# Antibody Fv variants against ferric uptake regulation protein

The target was ferric uptake regulation protein from Staphylococcus epidermidis.

Target sequence: MNTNDAIKVLKENGLKYTDKRKDMLDIFVKEDKYLNAKHIQQQMDKDYPGISFDTVYRNLHLFKDLGIIESTELDGEMKFRIACTNHHHHHFICENCGETKVIDFCPIEKIKSQLPNVNIHTHKLEVYGICEECQRKAN

Starting Fv, with heavy (HC) and light (LC) chains each numbered sequentially: VH: QVQLVQSGAEVKKPGASVKVSCKASGYTFTVYDMNWVRQAPGQGLEWMGEIHPKYDLTYYDEKFQGRVTMTRDTSISTAYMELSRLRSDDTAVYYCARMEDNNVTNETYWGQGTTVTVSS VL: DIQMTQSPSFLSASVGDRVTITCRASQSVVFFLAWYQQKPEKAPKRLIYKASNLESGVPSRFSGSGSGTEFTLTISSLQPEDFATYYCQQKFYFQYTFGQGTKLEIK

All structures and effects on binding were computed predictions, not measurements.

## 1. HC T28Q and N103S

HC T28 hydrogen-bonded to target E73 and lay against G76. HC N103, in CDR-H3, bonded to target Y34 and the S71 backbone and touched E70. Together, the replacements greatly weakened predicted affinity, and the starting design remained the parent. The candidate could not be placed reliably on the target, so neither replacement could be singled out.

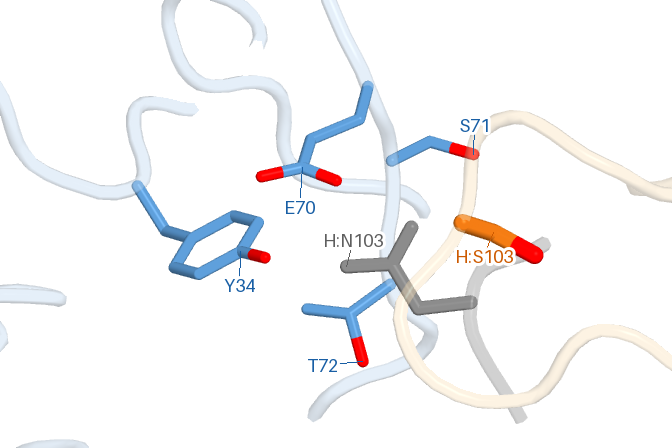
HC N103S, with the old side chain gray, the new one orange, and target Y34, E70, S71 and T72 blue. Dashes in these pictures mark polar contacts in a single prediction; the discussion ignores those that don't recur across predictions.

## 2. HC K54Q, D101T and V104R

HC K54 formed a salt bridge with target E77, the HC D101 backbone bonded to target K64, and HC V104 grazed target T72, K124 and Y128. The prediction: a better binder, which became the parent.

HC Q54 gave up the salt bridge, and HC T101 kept the backbone bond. HC R104 lay against target Y128 and bonded to the E73 backbone. Arginine's reach and hydrogen-bond donors may explain the gain, although it was never tested alone.

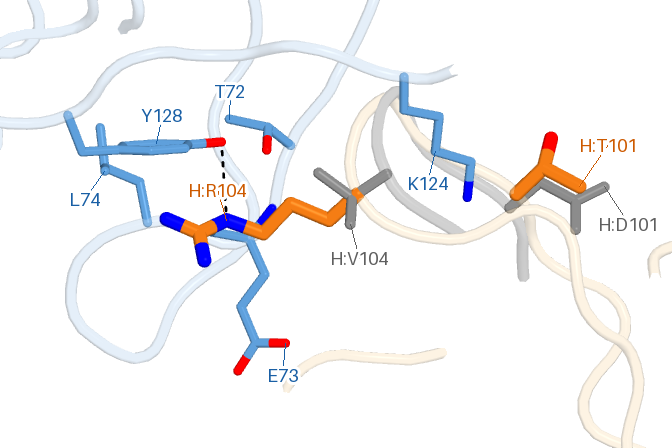
HC V104R and D101T with target T72, E73, L74, K124 and Y128.

## 3. HC H52F

In the parent, HC H52 of CDR-H2 rested against target Y57 and hydrogen-bonded to it. The candidate was predicted to bind more loosely and was dropped. HC F52 still touched Y57 but had no polar side-chain atom to bond with, which probably accounted for the decline.

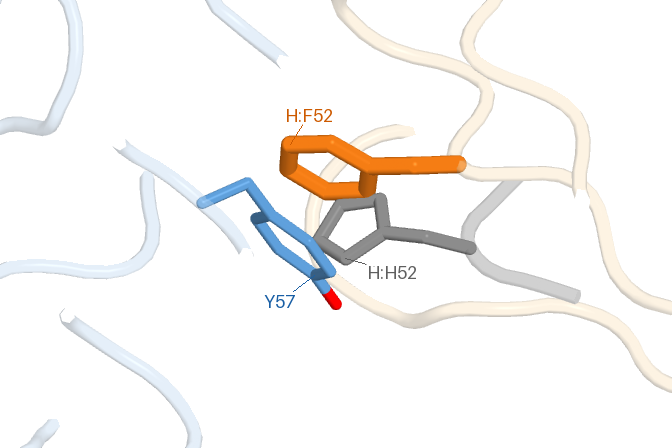
HC H52F with target Y57.

## 4. HC V31N and N103D, LC F32L

HC V31 contacted target E73, G76, E77 and M78, while HC N103 bonded to target Y34, E70 and S71. LC F32 covered target D65 and L66. The modelled interaction kept about the strength of the parent, which was retained.

HC N31 added bonds to target E73 and the G76 and M78 backbones. HC D103 kept the backbone pairing with target S71 but switched its other bonds to T72, H89 and H91. LC L32 touched only target D65, and HC T28 and N102 lost contacts. Gains and losses may have cancelled.

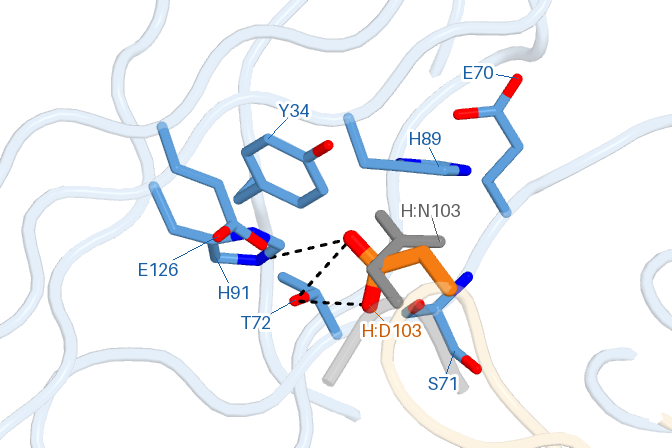
HC N103D with target Y34, E70, S71, T72, H89 and H91.

## 5. HC H52I and T105W

HC H52 bonded to target Y57, whereas HC T105 in CDR-H3 had no consistent partner. This variant was predicted to be strongly affinity-lowering and was set aside. No dependable binding arrangement emerged. Losing the Y57 bond, adding a bulky tryptophan, or both could have been responsible.

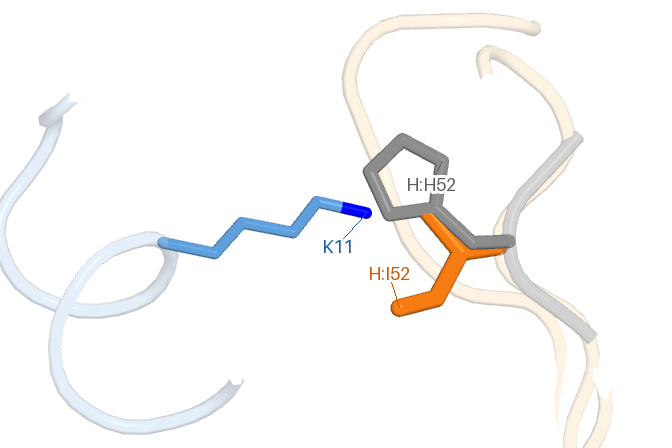
HC H52I with target K11, the parent superimposed on the candidate's model.

## 6. LC F94K

LC F94 in CDR-L3 leaned on the target helix at R58 and H61. With lysine introduced, predicted affinity held steady, and the parent stayed. LC K94 kept the contact with H61 but not R58, suggesting that an aromatic ring was not essential here.

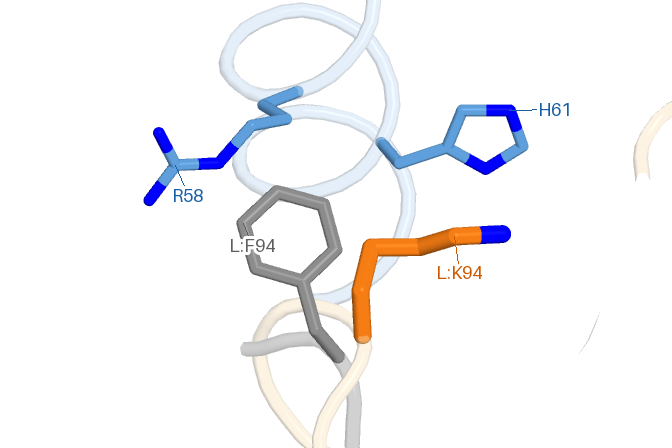
LC F94K with target R58 and H61.

## 7. HC V31N, H52F and N103D

HC V31 sat against target E73 and G76 to M78, HC H52 bonded to target Y57, and HC N103 to target Y34, E70 and S71. The combination sharply weakened predicted affinity and was not kept.

Its placement was too uncertain for contacts to be read. HC V31N and N103D had been tolerated alongside LC F32L, and HC H52F alone had cost less, so disturbing the Y57 site and the target strand together may have compounded the harm.

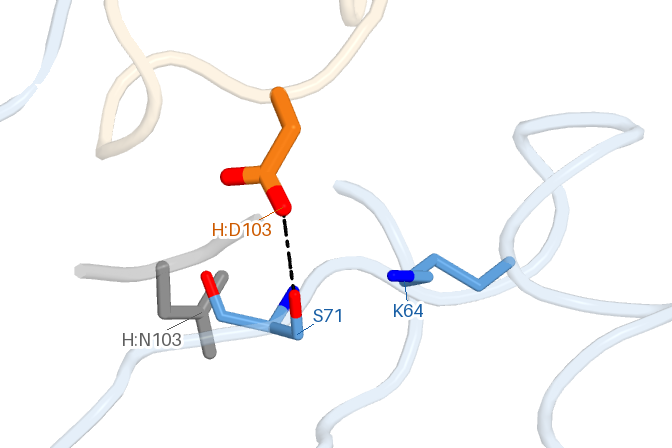
HC N103D with target K64 and S71, the parent overlaid on the candidate's model.

## 8. HC D33Y, LC S28N

HC D33 in CDR-H1 only brushed target Y57 and H61 in this parent, and LC S28 made no lasting contact. The computed result: no real change in binding, and no change of parent.

HC Y33 settled against target Y57 and H61, and LC N28 bonded to target N13. However, LC K91 came close to target K64, and repulsion between these positive charges may have offset the new contacts.

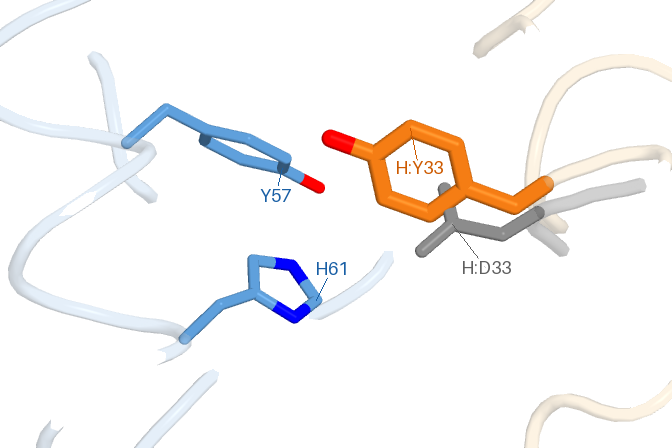
HC D33Y with target Y57 and H61.

## 9. HC E50S

HC E50 in CDR-H2 had no regular contact with the target. The candidate was predicted to bind about as tightly as the parent and was not adopted. HC S50 found no partner either, so despite some shifts elsewhere, the charge at this position seemed to matter little.

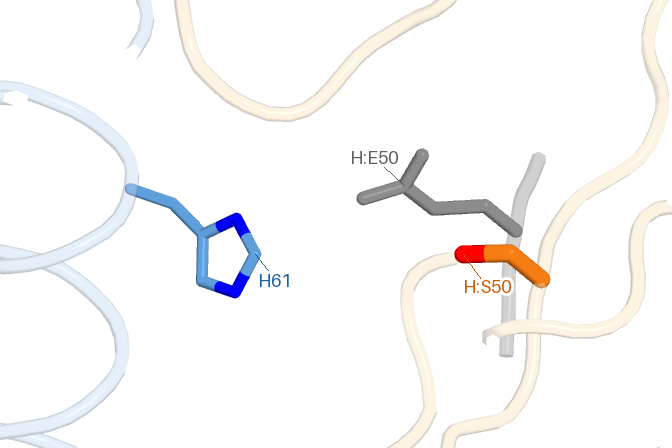
HC E50S with target H61.

## 10. HC N102I, LC F92V

HC N102 in CDR-H3 nestled against target S71, T72 and M78, and LC F92 touched target L15. The modelled interaction lost a great deal of strength against the parent, which stayed in place.

The model gave no trustworthy geometry. Isoleucine may have suited the partly polar strand poorly, or valine may have been too short to reach L15, but the effects were not separated.

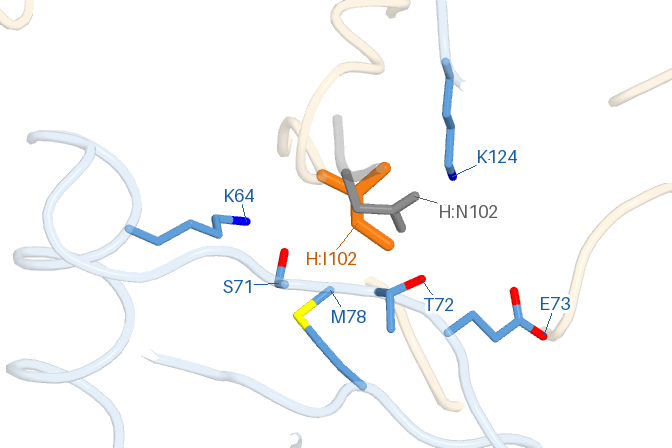
HC N102I with target S71, T72, E73 and M78.

## 11. HC H52N, LC F32L

HC H52 touched and bonded to target Y57, and LC F32 in CDR-L1 lay over target D65 and L66. The variant was predicted to be affinity-enhancing and became the parent.

HC N52 preserved both interactions with Y57 using a smaller side chain, and HC Y59 now also met that tyrosine. LC L32 contacted only target D65. A compact amide may have let CDR-H2 fit more closely, though the leucine's share of the gain remained unknown.

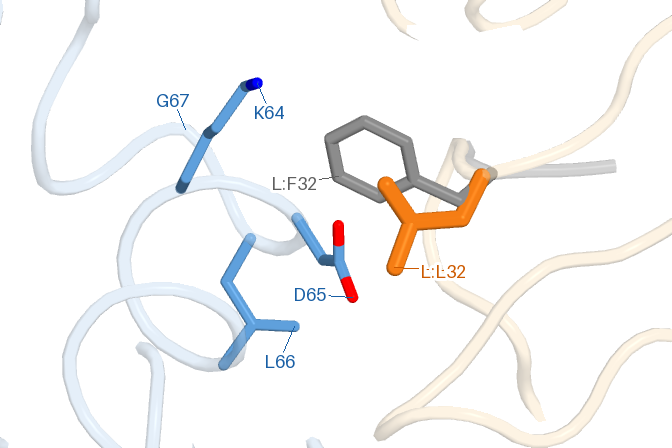
LC F32L with target K64, D65, L66 and G67.

## 12. HC N102T

HC N102 still rested on target S71, T72 and M78. With threonine introduced, predicted affinity rose slightly, and the replacement was carried forward. HC T102 touched the same residues, so the contacts did not explain the gain. Its mix of hydroxyl and methyl groups may have suited this partly polar patch.

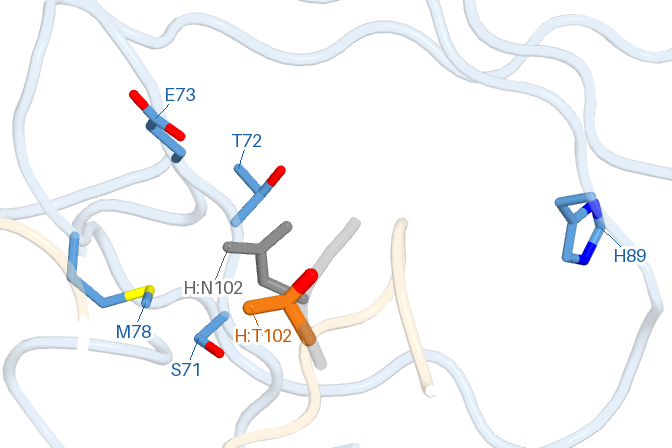
HC N102T with target S71, T72, E73, M78 and H89.

## 13. HC D33S

In the current parent, HC D33 hydrogen-bonded to target Y57. Serine slightly improved predicted affinity and was kept. HC S33 bonded to the same tyrosine, leaving no obvious cause in the contacts. One possibility is that a small neutral group cost less to remove from water than a carboxylate.

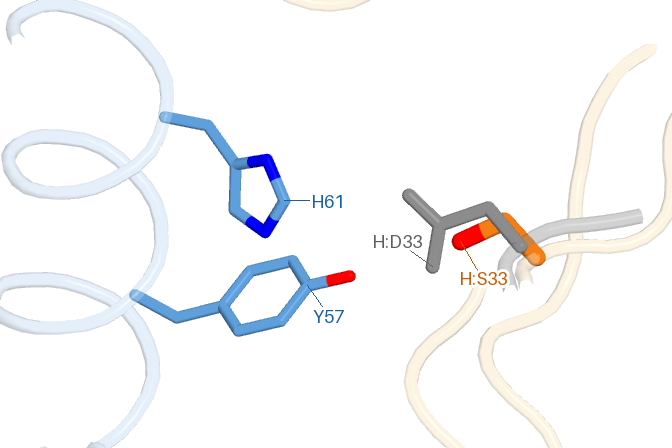
HC D33S with target Y57 and H61.

## 14. HC N52I

HC N52 lay against target Y57 and bonded to it. The modelled interaction lost a little strength against the parent, so asparagine stayed.

HC I52 still touched Y57, but neither it nor HC S33 bonded to it. New bonds from LC Y93 to target R21 and from LC Y96 to target H61 may have softened the loss. As with phenylalanine, nonpolar contact seemed an incomplete substitute for the hydrogen bond.

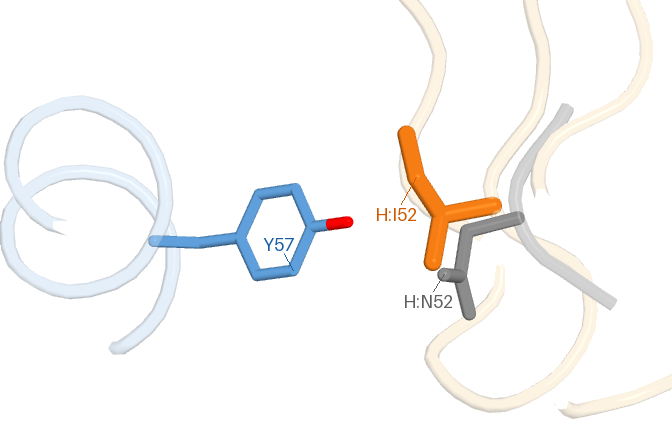
HC N52I with target Y57.

## 15. HC T30Q and N103Y

HC T30 skimmed target G76. HC N103 by now bonded to target Y34, E70, T72 and E126, and through its backbone to S71 and K124. The variant was predicted to be affinity-lowering and was dropped.

HC Q30 remained marginal. HC Y103 kept the bonds to target S71 and E126 and pressed against Y34, T72 and H89, but lost its other bonds. Trading a polar network for bulk was the likelier cause, perhaps along with lost LC contacts to target R58, L62 and L66.

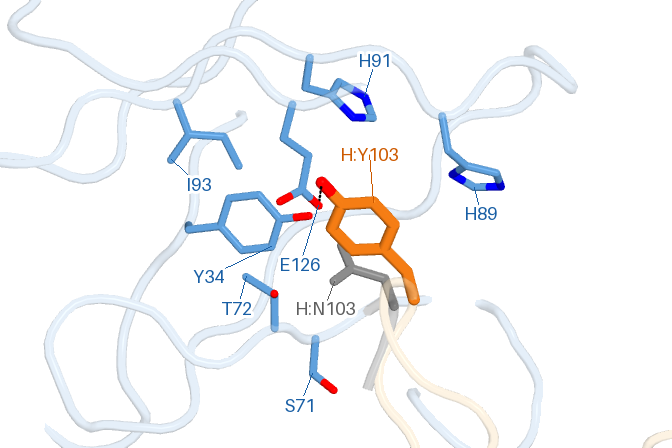
HC N103Y with target Y34, S71, T72, H89 and E126.

## 16. HC T101H, LC F92L

The HC T101 backbone bonded to target K64, and LC F92 contacted target L15. The modelled interaction roughly matched the parent's strength, and neither replacement was kept.

HC H101 preserved the bond, as expected for a backbone contact. LC L92 left target L15 and only grazed L62, but LC Y93 took up the L15 contact, which may have compensated.

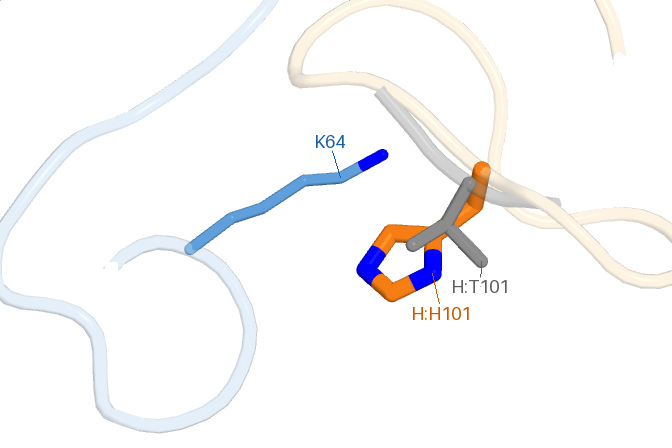
HC T101H with target K64.

## Final design

The best design overall was candidate 13, predicted to bind far better than the start and modelled with a confident interface. It carried HC D33S, H52N, K54Q, D101T, N102T and V104R, plus LC F32L.

Final sequence: VH: QVQLVQSGAEVKKPGASVKVSCKASGYTFTVYSMNWVRQAPGQGLEWMGEINPQYDLTYYDEKFQGRVTMTRDTSISTAYMELSRLRSDDTAVYYCARMETTNRTNETYWGQGTTVTVSS VL: DIQMTQSPSFLSASVGDRVTITCRASQSVVFLLAWYQQKPEKAPKRLIYKASNLESGVPSRFSGSGSGTEFTLTISSLQPEDFATYYCQQKFYFQYTFGQGTKLEIK

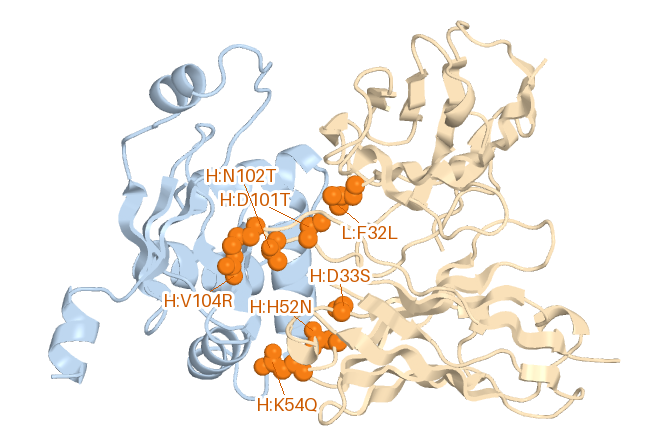
The final complex, with the target pale blue, the binder pale orange, and side chains that differ from the start as orange spheres.

## What the predictions favored

Around target Y57, the predictions favored small, neutral hydrogen-bonding residues, HC S33 and N52, with HC Y55, L57 and Y59 supplying nonpolar contact.

Along target E70 to E73, they favored threonine at HC 102 and a compact polar residue at HC 103, where asparagine held a bonding network and aspartate was tolerated in one combination. A long donor at HC 104 also appeared useful, though arginine arrived with other replacements. HC T28 and Y32 bonded to target E73, HC V31 covered target G76 to M78, and HC E100 paired with target K64.

The LC added mainly hydrophobic and aromatic contacts through positions 30 to 32 and 92 to 94. LC 94, HC 50 and the backbone-bonded HC 101 accepted quite different side chains.

The clearest things to avoid were nonpolar residues at HC 52 and, probably, a bulky ring at HC 103. The pairs HC T28Q with N103S, HC H52I with T105W, and HC N102I with LC F92V were strongly disfavored in the predictions, as was combining HC V31N, H52F and N103D.